# Nanobody recognition of a SnoaL-like protein

The target is a SnoaL-like domain-containing protein from Bacteroidota.

Target sequence: MAEPFRQYNLKSSIMKDQTKLPATISELVAAQNNYNSTAFAALFTDDAVVHDEGKQHTGIPAIRRWNEAANEKYRTKLETVHFSGDEHEGVLQVLVSGNFDGSPIRLHYNFTFEDSKIKTLKIS

Starting nanobody, numbered sequentially rather than by an antibody scheme: EVQLQASGGGLVQAGGSLRLSCAASGRTFSTFIMAWFRQAPGKEREFVTAINLNNGYTSYTDSVKGRFTISRDNAKNTVYLEMNSLKPEDTAVYYCATSLSRYFGSNIKASDVDYWGQGTQVTVSS

Folding the sequences together gives this model.
């Protein structure tokens, strides 16, 4: 009888002790930090909505333009602090730096997902 | 929709002090920038001070630095402007204002304001 020798210990140790960013979130942070708005927007679903600063940006072209405008004005970079969530929703805590007074600022990126793409993003 | 109610204006002698209040309703207090502008007779509305409600960062126009202090009371959704060492040139209608932007730039212009409160008159006699 082969117990997974500790396959459960290895999996348990790796899976439980190492909460990593989902690939989609890791790619989003990388795209933002490289100011690649095309790659940024491609991580969203076709009908995705970004809620930011009291406004909504719906669909990939609008999200790309929103990100381009924000990058031009603020050149923000994200330092991830913590992610909590599952395949349906999650919250990314980020330290955001950029061309604004009082930088850096801590924000929460609140996500919902559909098929590993971002369905909604609310920045608070 | 945000409603802003400014109060606390009045007549004061030069060298005196006033405290203005601006109560916000309609949105949570912690998600936007609150500012004070003023408009003297015959002049355009000008920036006085602002506070970023997320991180508490404040900015002041040069002519009020050291004399005016902006502060917030999160429990009451209210910001205050403490005005000390008042001068006749501080005479103006003071407006509470808010921007939904989460980032506070060095150049808050009247065109960046999303909602204006009603003004409150401050008159400083010589």
């Amino acid at each position: 009888m082969a117990e997974p020798f500790r396959q459960y210990n290895l999996k348990s140790s790796i899976m439980k002790d190492q909460t990593k960013l989902p690939a989609t979130i890791s790619e989003l942070v990388a795209a933002q930090n490289n100011y690649n708005s095309t790659a940024f927007a491609a991580l969203f679903t076709d009908d995705a909505v970004v809620h930011d600063e009291g406004k909504q940006h719906t669909g990939i072209p609008a999200i790309r333009r929103w990100n381009e405008a924000a990058n031009e004005k603020y050149r923000t970079k994200l330092e991830t602090v913590h992610f909590s969530g599952d395949e349906h929703e999650g919250v990314l805590q980020v330290l955001v730096s950029g061309n604004f007074d009082g930088s850096p600022i801590r924000l929460h990126y609140n996500f919902t997902f559909e098929d590993s793409k971002i369905k909604t993003l609310k920045i608070s | 929709e945000v409603q802003l109610q400014a109060s606390g204006g009045g007549l004061v002698q030069a060298g005196g002090s006033l405290r203005l209040s601006c109560a916000a309703s309609g949105r949570t207090f912690s998600t936007f920038i609150m500012a004070w502008f003023r408009q003297a007779p015959g002049k355009e509305r000008e920036f006085v001070t602002a506070i970023n409600l997320n991180n508490g960062y404040t900015s002041y126009t040069d002519s009020v630095k050291g004399r005016f202090t902006i502060s917030r009371d999160n429990a009451k959704n209210t910001v205050y402007l403490e005005m000390n060492s008042l001068k006749p040139e501080d005479t103006a209608v003071y407006y509470c204002a808010t921007s939904l932007s989460r980032y506070f730039g060095s150049n808050i212009k009247a065109s960046d304001v999303d909602y204006w409160g009603q003004g409150t008159q401050v008159t400083v006699s010589s």

All structures and binding outcomes here come from computation, not measurement.

## 1. Positions 100 and 102

With the binder's leucine 100 changed to phenylalanine and arginine 102 to proline, predicted binding suffers. In the starting design, these CDR3 residues both meet the target's Glu53, Leu100 by packing and Arg102 through a backbone hydrogen bond. Arg102 also forms a salt bridge with target Asp52, packs against Leu107 and Ile123, and hydrogen-bonds to the Ile123 backbone. The mutant has no reliable pose, and neither edit can be blamed alone. The starting design remains the current lead.

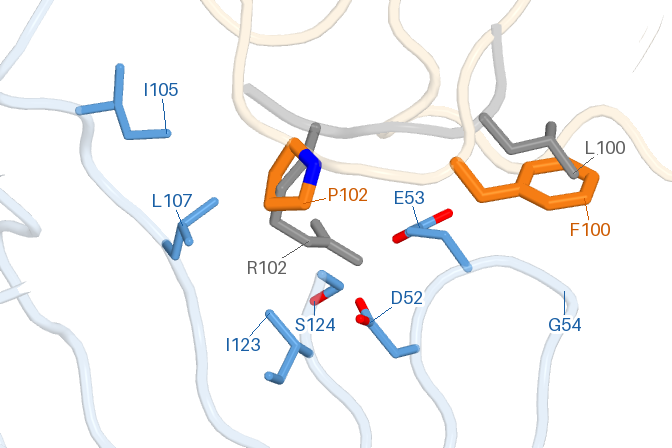
Leucine 100 to phenylalanine and arginine 102 to proline near target Asp52, Glu53, Leu107 and Ile123, with old side chains gray, new ones orange and target residues blue. Throughout, dashed lines are the polar contacts of just the one model drawn; the text counts only contacts that most of the models share.

## 2. Position 30

For the serine 30 to leucine mutant, predicted affinity declines. This CDR1 serine has no persistent contact with the target, yet the mutant cannot be placed with confidence. The contacts do not explain the loss, and the edit is dropped.

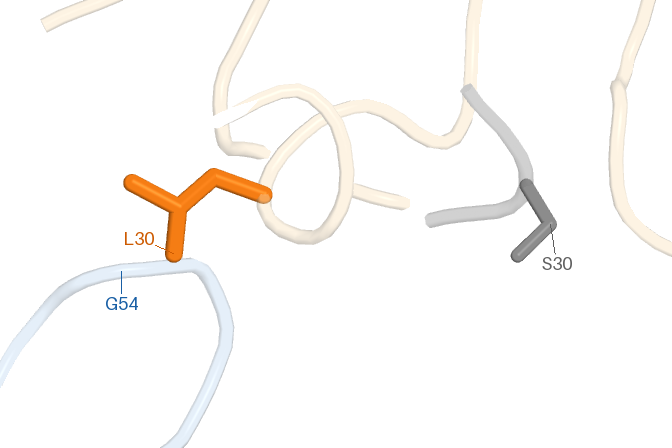
Serine 30 to leucine, laid onto the earlier pose, near target Gly54.

## 3. Positions 55 and 103

Changing asparagine 55 to phenylalanine and tyrosine 103 to asparagine hurts predicted binding badly. In the current lead, Asn55 of CDR2 hydrogen-bonds to the backbone of target Gly102, which a phenylalanine side chain cannot do. Tyr103 of CDR3 lies against the target's Tyr74, Thr76, Phe100, Ile105 and Leu107, a largely hydrophobic patch that a small amide would probably cover poorly. Either edit could be responsible. No dependable pose emerges, and both are discarded.

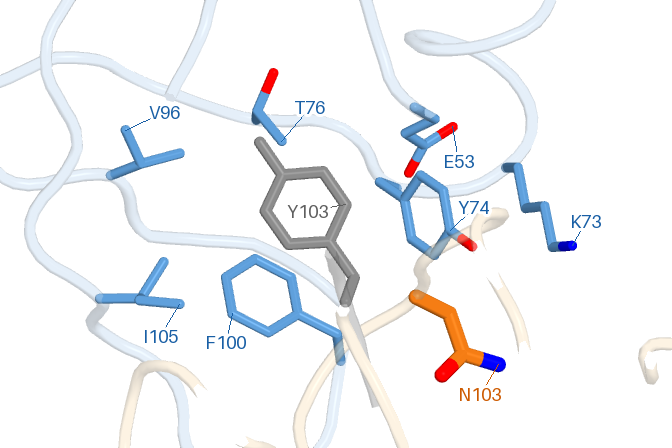
Tyrosine 103 to asparagine, laid onto the earlier pose, with target Tyr74, Thr76, Phe100 and Ile105.

## 4. Positions 101 and 103

The predicted verdict on serine 101 to threonine with tyrosine 103 to valine is much weaker binding. Ser101 of CDR3 hydrogen-bonds to target Glu53, and threonine retains a hydroxyl. Valine, although hydrophobic, lacks the reach of the Tyr103 ring. The mutant's pose is uncertain and it is rejected. Both replacements of Tyr103 accompany large losses, suggesting that the patch needs a large side chain, though neither is tested alone.

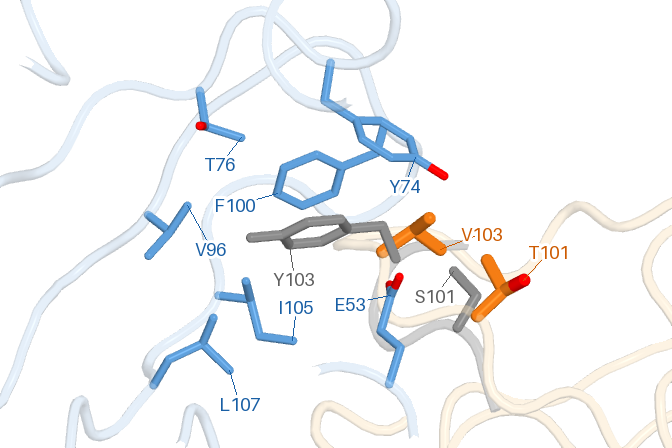
Serine 101 to threonine and tyrosine 103 to valine, laid onto the earlier pose, with target Glu53, Tyr74, Phe100 and Leu107.

## 5. Position 105

The glycine 105 to proline mutant is predicted to bind the target better. Old and new residues alike only graze target Asp101, so added contact does not explain the gain. Proline restricts the backbone where glycine frees it, and may hold CDR3 in a shape that suits the target. This mutant becomes the current lead.

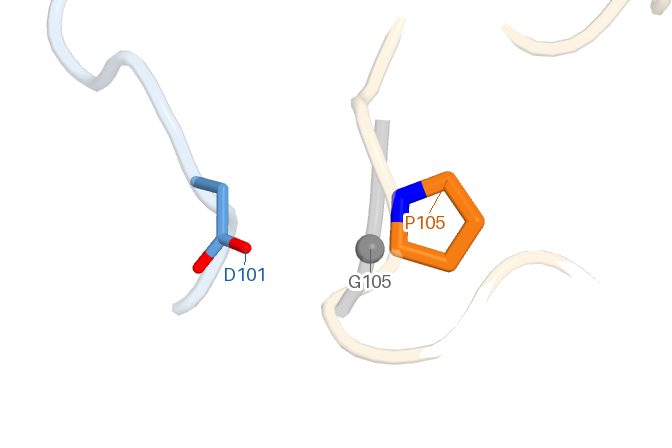
Glycine 105 to proline beside target Asp101.

## 6. Position 57

When tyrosine 57 becomes leucine, predicted binding suffers. The CDR2 tyrosine rests on the target loop at Asp101 and Gly102. Leucine may fit this polar surface less well, having no hydroxyl, but the mutant offers no trustworthy pose to confirm that. Tyr57 stays.

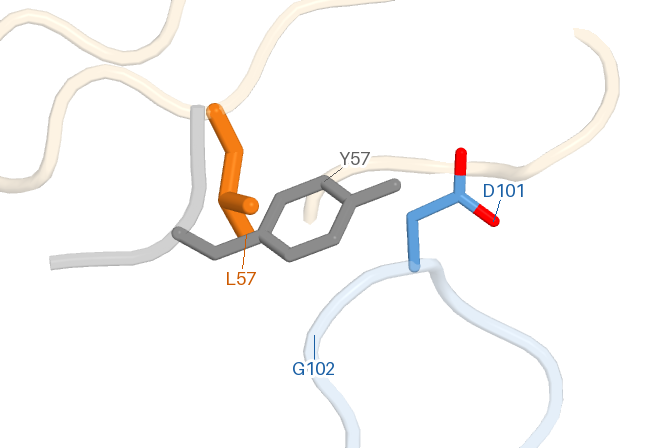
Tyrosine 57 to leucine beside target Asp101 and Gly102.

## 7. Position 104

For phenylalanine 104 to arginine, computed affinity declines steeply. Phe104 of CDR3 packs against target Asp101, and their backbones share a hydrogen bond. An arginine might seem a natural partner for aspartate, but the mutant finds no convincing pose and is dropped. A hydrophobic side chain may be needed to seat this part of the loop.

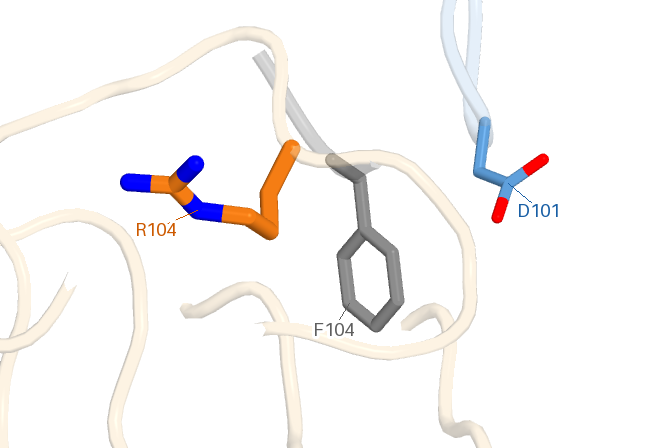
Phenylalanine 104 to arginine beside target Asp101.

## 8. Position 110

Changing alanine 110 to proline neither helps nor hurts predicted binding appreciably. Neither residue makes lasting contact with the target, and stiffening this part of CDR3 brings no evident benefit. The current lead keeps Ala110.

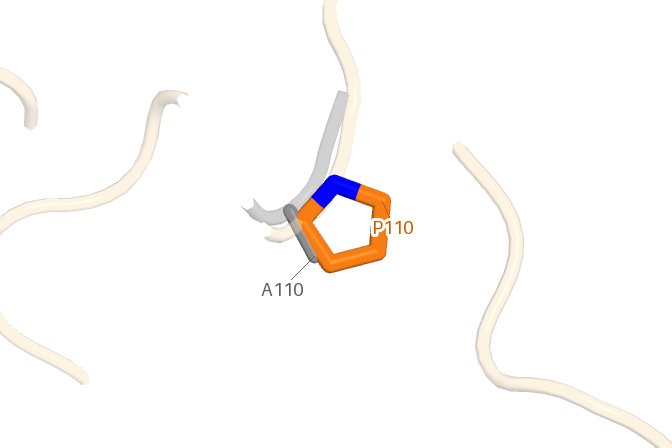
Alanine 110 to proline, with no target residue close enough to be drawn.

## 9. Positions 57 and 105

The modelled verdict on tyrosine 57 to threonine with proline 105 to tyrosine is far poorer binding. These edits remove the ring that rests on target Asp101 and Gly102, along with the proline that may brace CDR3. The resulting pose is unreliable, and the two effects cannot be separated. Neither edit is kept.

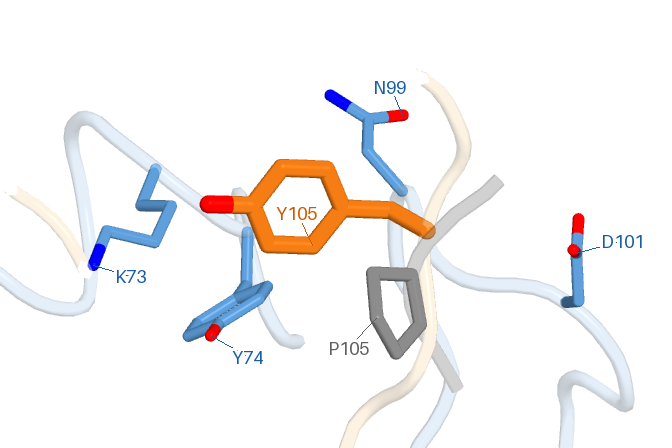
Proline 105 to tyrosine near target Lys73, Tyr74, Asn99 and Asp101.

## 10. Position 102

The arginine 102 to proline mutant is expected to bind better. It gives up the salt bridge to target Asp52, the backbone hydrogen bond to Glu53 and packing against Glu53 and Ile123, retaining contact with Leu107. Meanwhile, the binder's Ser101 gains packing against target Glu53, and its Tyr103 loses touch with target Val96.

A better-ordered loop may outweigh the lost polar contacts, since a salt bridge near solvent often contributes little. The same edit was part of the weaker first mutant, which carried Phe100 and lacked Pro105, so context may matter. The new mutant becomes the current lead.

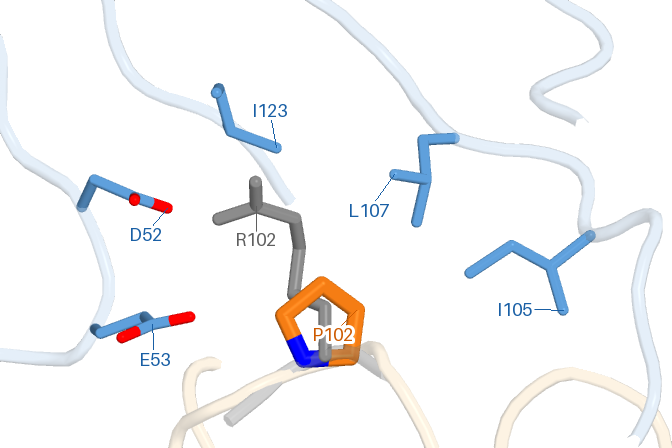
Arginine 102 to proline with target Asp52, Glu53, Leu107 and Ile123.

## 11. Position 54

With asparagine 54 changed to isoleucine, predicted binding suffers greatly. In the current lead, this CDR2 asparagine hydrogen-bonds to the backbone of Arg106 in a target strand. Isoleucine instead packs against target Tyr8 and Ile105, and the binder shifts position. The new hydrophobic contacts apparently cannot replace a polar bond that helps align the partners, so Asn54 stays.

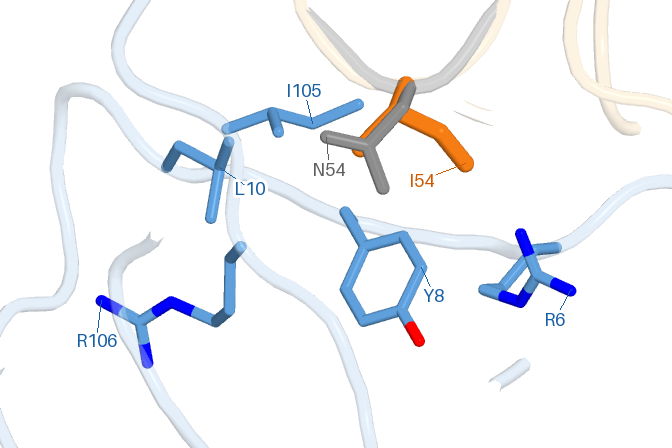
Asparagine 54 to isoleucine, with the old binder laid onto the new pose, near target Tyr8, Ile105 and Arg106.

## 12. Position 105

For proline 105 to glutamate, predicted affinity falls sharply. The proline only brushes target Asp101, and the mutant has no secure pose. Glutamate releases the backbone restraint and may bring a negative charge near that aspartate. Loss of the restraint would also fit the poorer results with glycine and tyrosine here. Pro105 is retained.

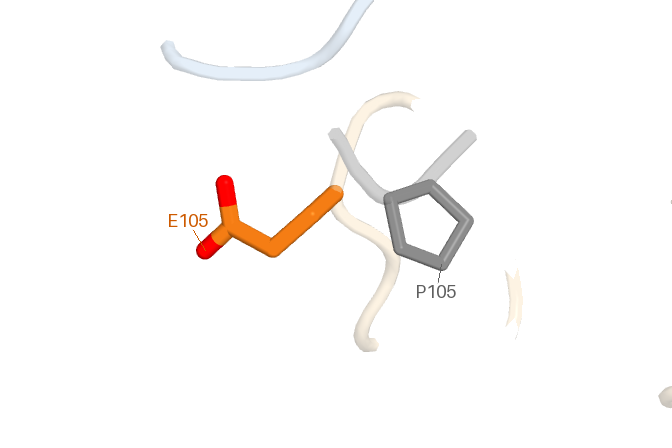
Proline 105 to glutamate, laid onto the earlier pose, with no target residue close enough to be drawn.

## 13. Position 104

Changing phenylalanine 104 to asparagine hurts predicted binding severely. The backbone hydrogen bond to target Asp101 could in principle survive, but no credible pose is found. As with arginine, a polar side chain seems unable to support the packing that phenylalanine provides. The edit is discarded.

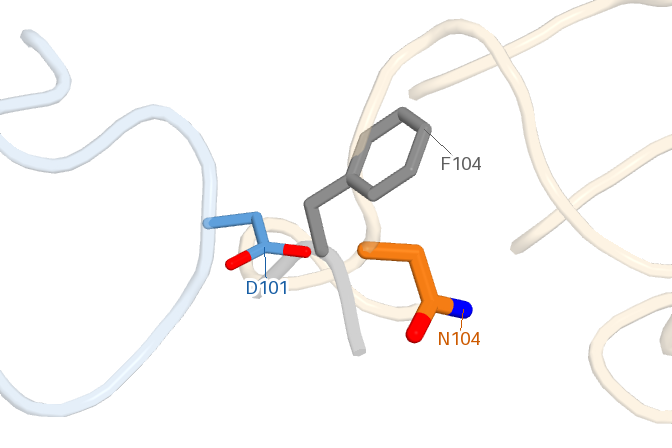
Phenylalanine 104 to asparagine beside target Asp101.

## 14. Positions 104 and 108

The computed verdict on phenylalanine 104 to leucine with isoleucine 108 to methionine is improved binding. Leu104 preserves both the packing and the backbone hydrogen bond with target Asp101, suggesting that this position needs hydrophobicity rather than a ring. Position 108, also in CDR3, has no regular target contact before or after.

The pose shifts, the binder's Tyr103 regains target Val96, and its Asp112 forms a salt bridge with target Lys73 in a helix. Neither edit can take sole credit, and both enter the current lead.

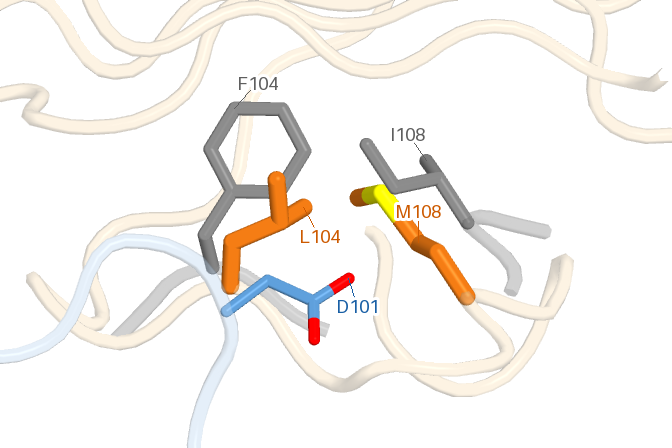
Phenylalanine 104 to leucine and isoleucine 108 to methionine, with target Asp101.

## 15. Positions 57 and 100

The mutant combining tyrosine 57 to threonine and leucine 100 to phenylalanine is predicted to bind about the same. Thr57 still packs against target Asp101 and Gly102, so a ring is not essential in this setting. The binder's Phe100 keeps contact with target Glu53 and extends to Gly54.

As the pose moves, binder Asn55 gains packing against target Ile105, and binder Asp114 forms a salt bridge with target Lys55. However, binder Phe32 leaves target Leu107, and Asn54 loses its hydrogen bond to target Arg106. The gains and losses appear to cancel, and the current lead is unchanged.

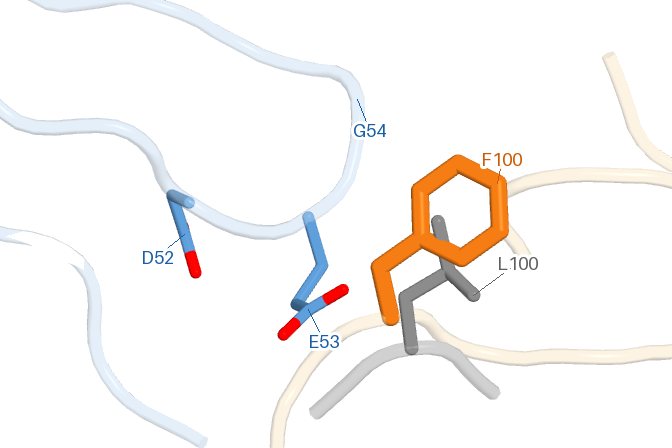
Leucine 100 to phenylalanine near target Asp52, Glu53 and Gly54.

## 16. Positions 29 and 30

With phenylalanine 29 changed to glutamate and serine 30 to leucine, predicted binding improves. Neither CDR1 position contacts the target consistently before or after, so the contacts leave the gain unexplained. Leu30 alone was unfavorable in the starting design, but too much else differs to credit Glu29. Both edits are kept.

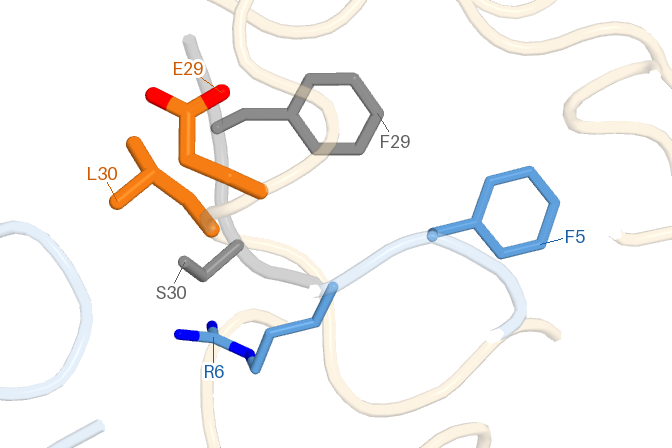
Phenylalanine 29 to glutamate and serine 30 to leucine, with the old binder laid onto the new pose, near target Phe5 and Arg6.

## What the target asks of a binder

The best design is this last mutant, which carries Glu29, Leu30, Pro102, Leu104, Pro105 and Met108. It has a confidently modelled interface and far better predicted binding than the start.

Final sequence: EVQLQASGGGLVQAGGSLRLSCAASGRTELTFIMAWFRQAPGKEREFVTAINLNNGYTSYTDSVKGRFTISRDNAKNTVYLEMNSLKPEDTAVYYCATSLSPYLPSNMKASDVDYWGQGTQVTVSS

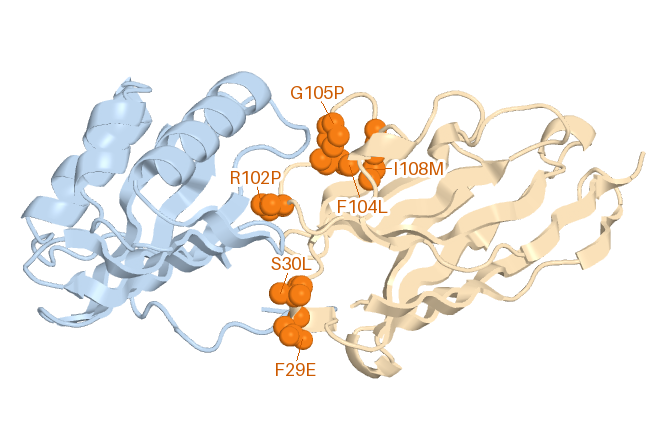
The final complex, with the target pale blue, the binder pale orange and side chains that differ from the start shown as orange spheres.

The predictions favor a large aromatic residue at binder position 103, where tyrosine covers the target's Tyr74, Thr76, Val96, Phe100, Ile105 and Leu107. They favor a hydrophobic residue at binder position 104, with its backbone bonded to target Asp101. Prolines at binder positions 102 and 105 are preferred, probably for loop shape, and Pro102 also packs against target Ile105 and Leu107.

Around this core, the favored design keeps binder Asn54 bonded to the target's Arg106 backbone, with binder Leu100 and the hydroxyl-bearing Ser101 against target Glu53. Binder Phe32, never varied, packs against target Leu107 and Ser124. Binder Tyr57 covers target Asp101 and Gly102, although threonine is tolerated alongside Phe100.

On the binder, the predictions argue against polar or charged residues at 104, isoleucine at 54, leucine at 57 and replacing Pro105. Less directly, they argue against shrinking Tyr103. Throughout, they appear to reward a well-shaped loop with suitable packing and backbone hydrogen bonds more than additional charge pairs.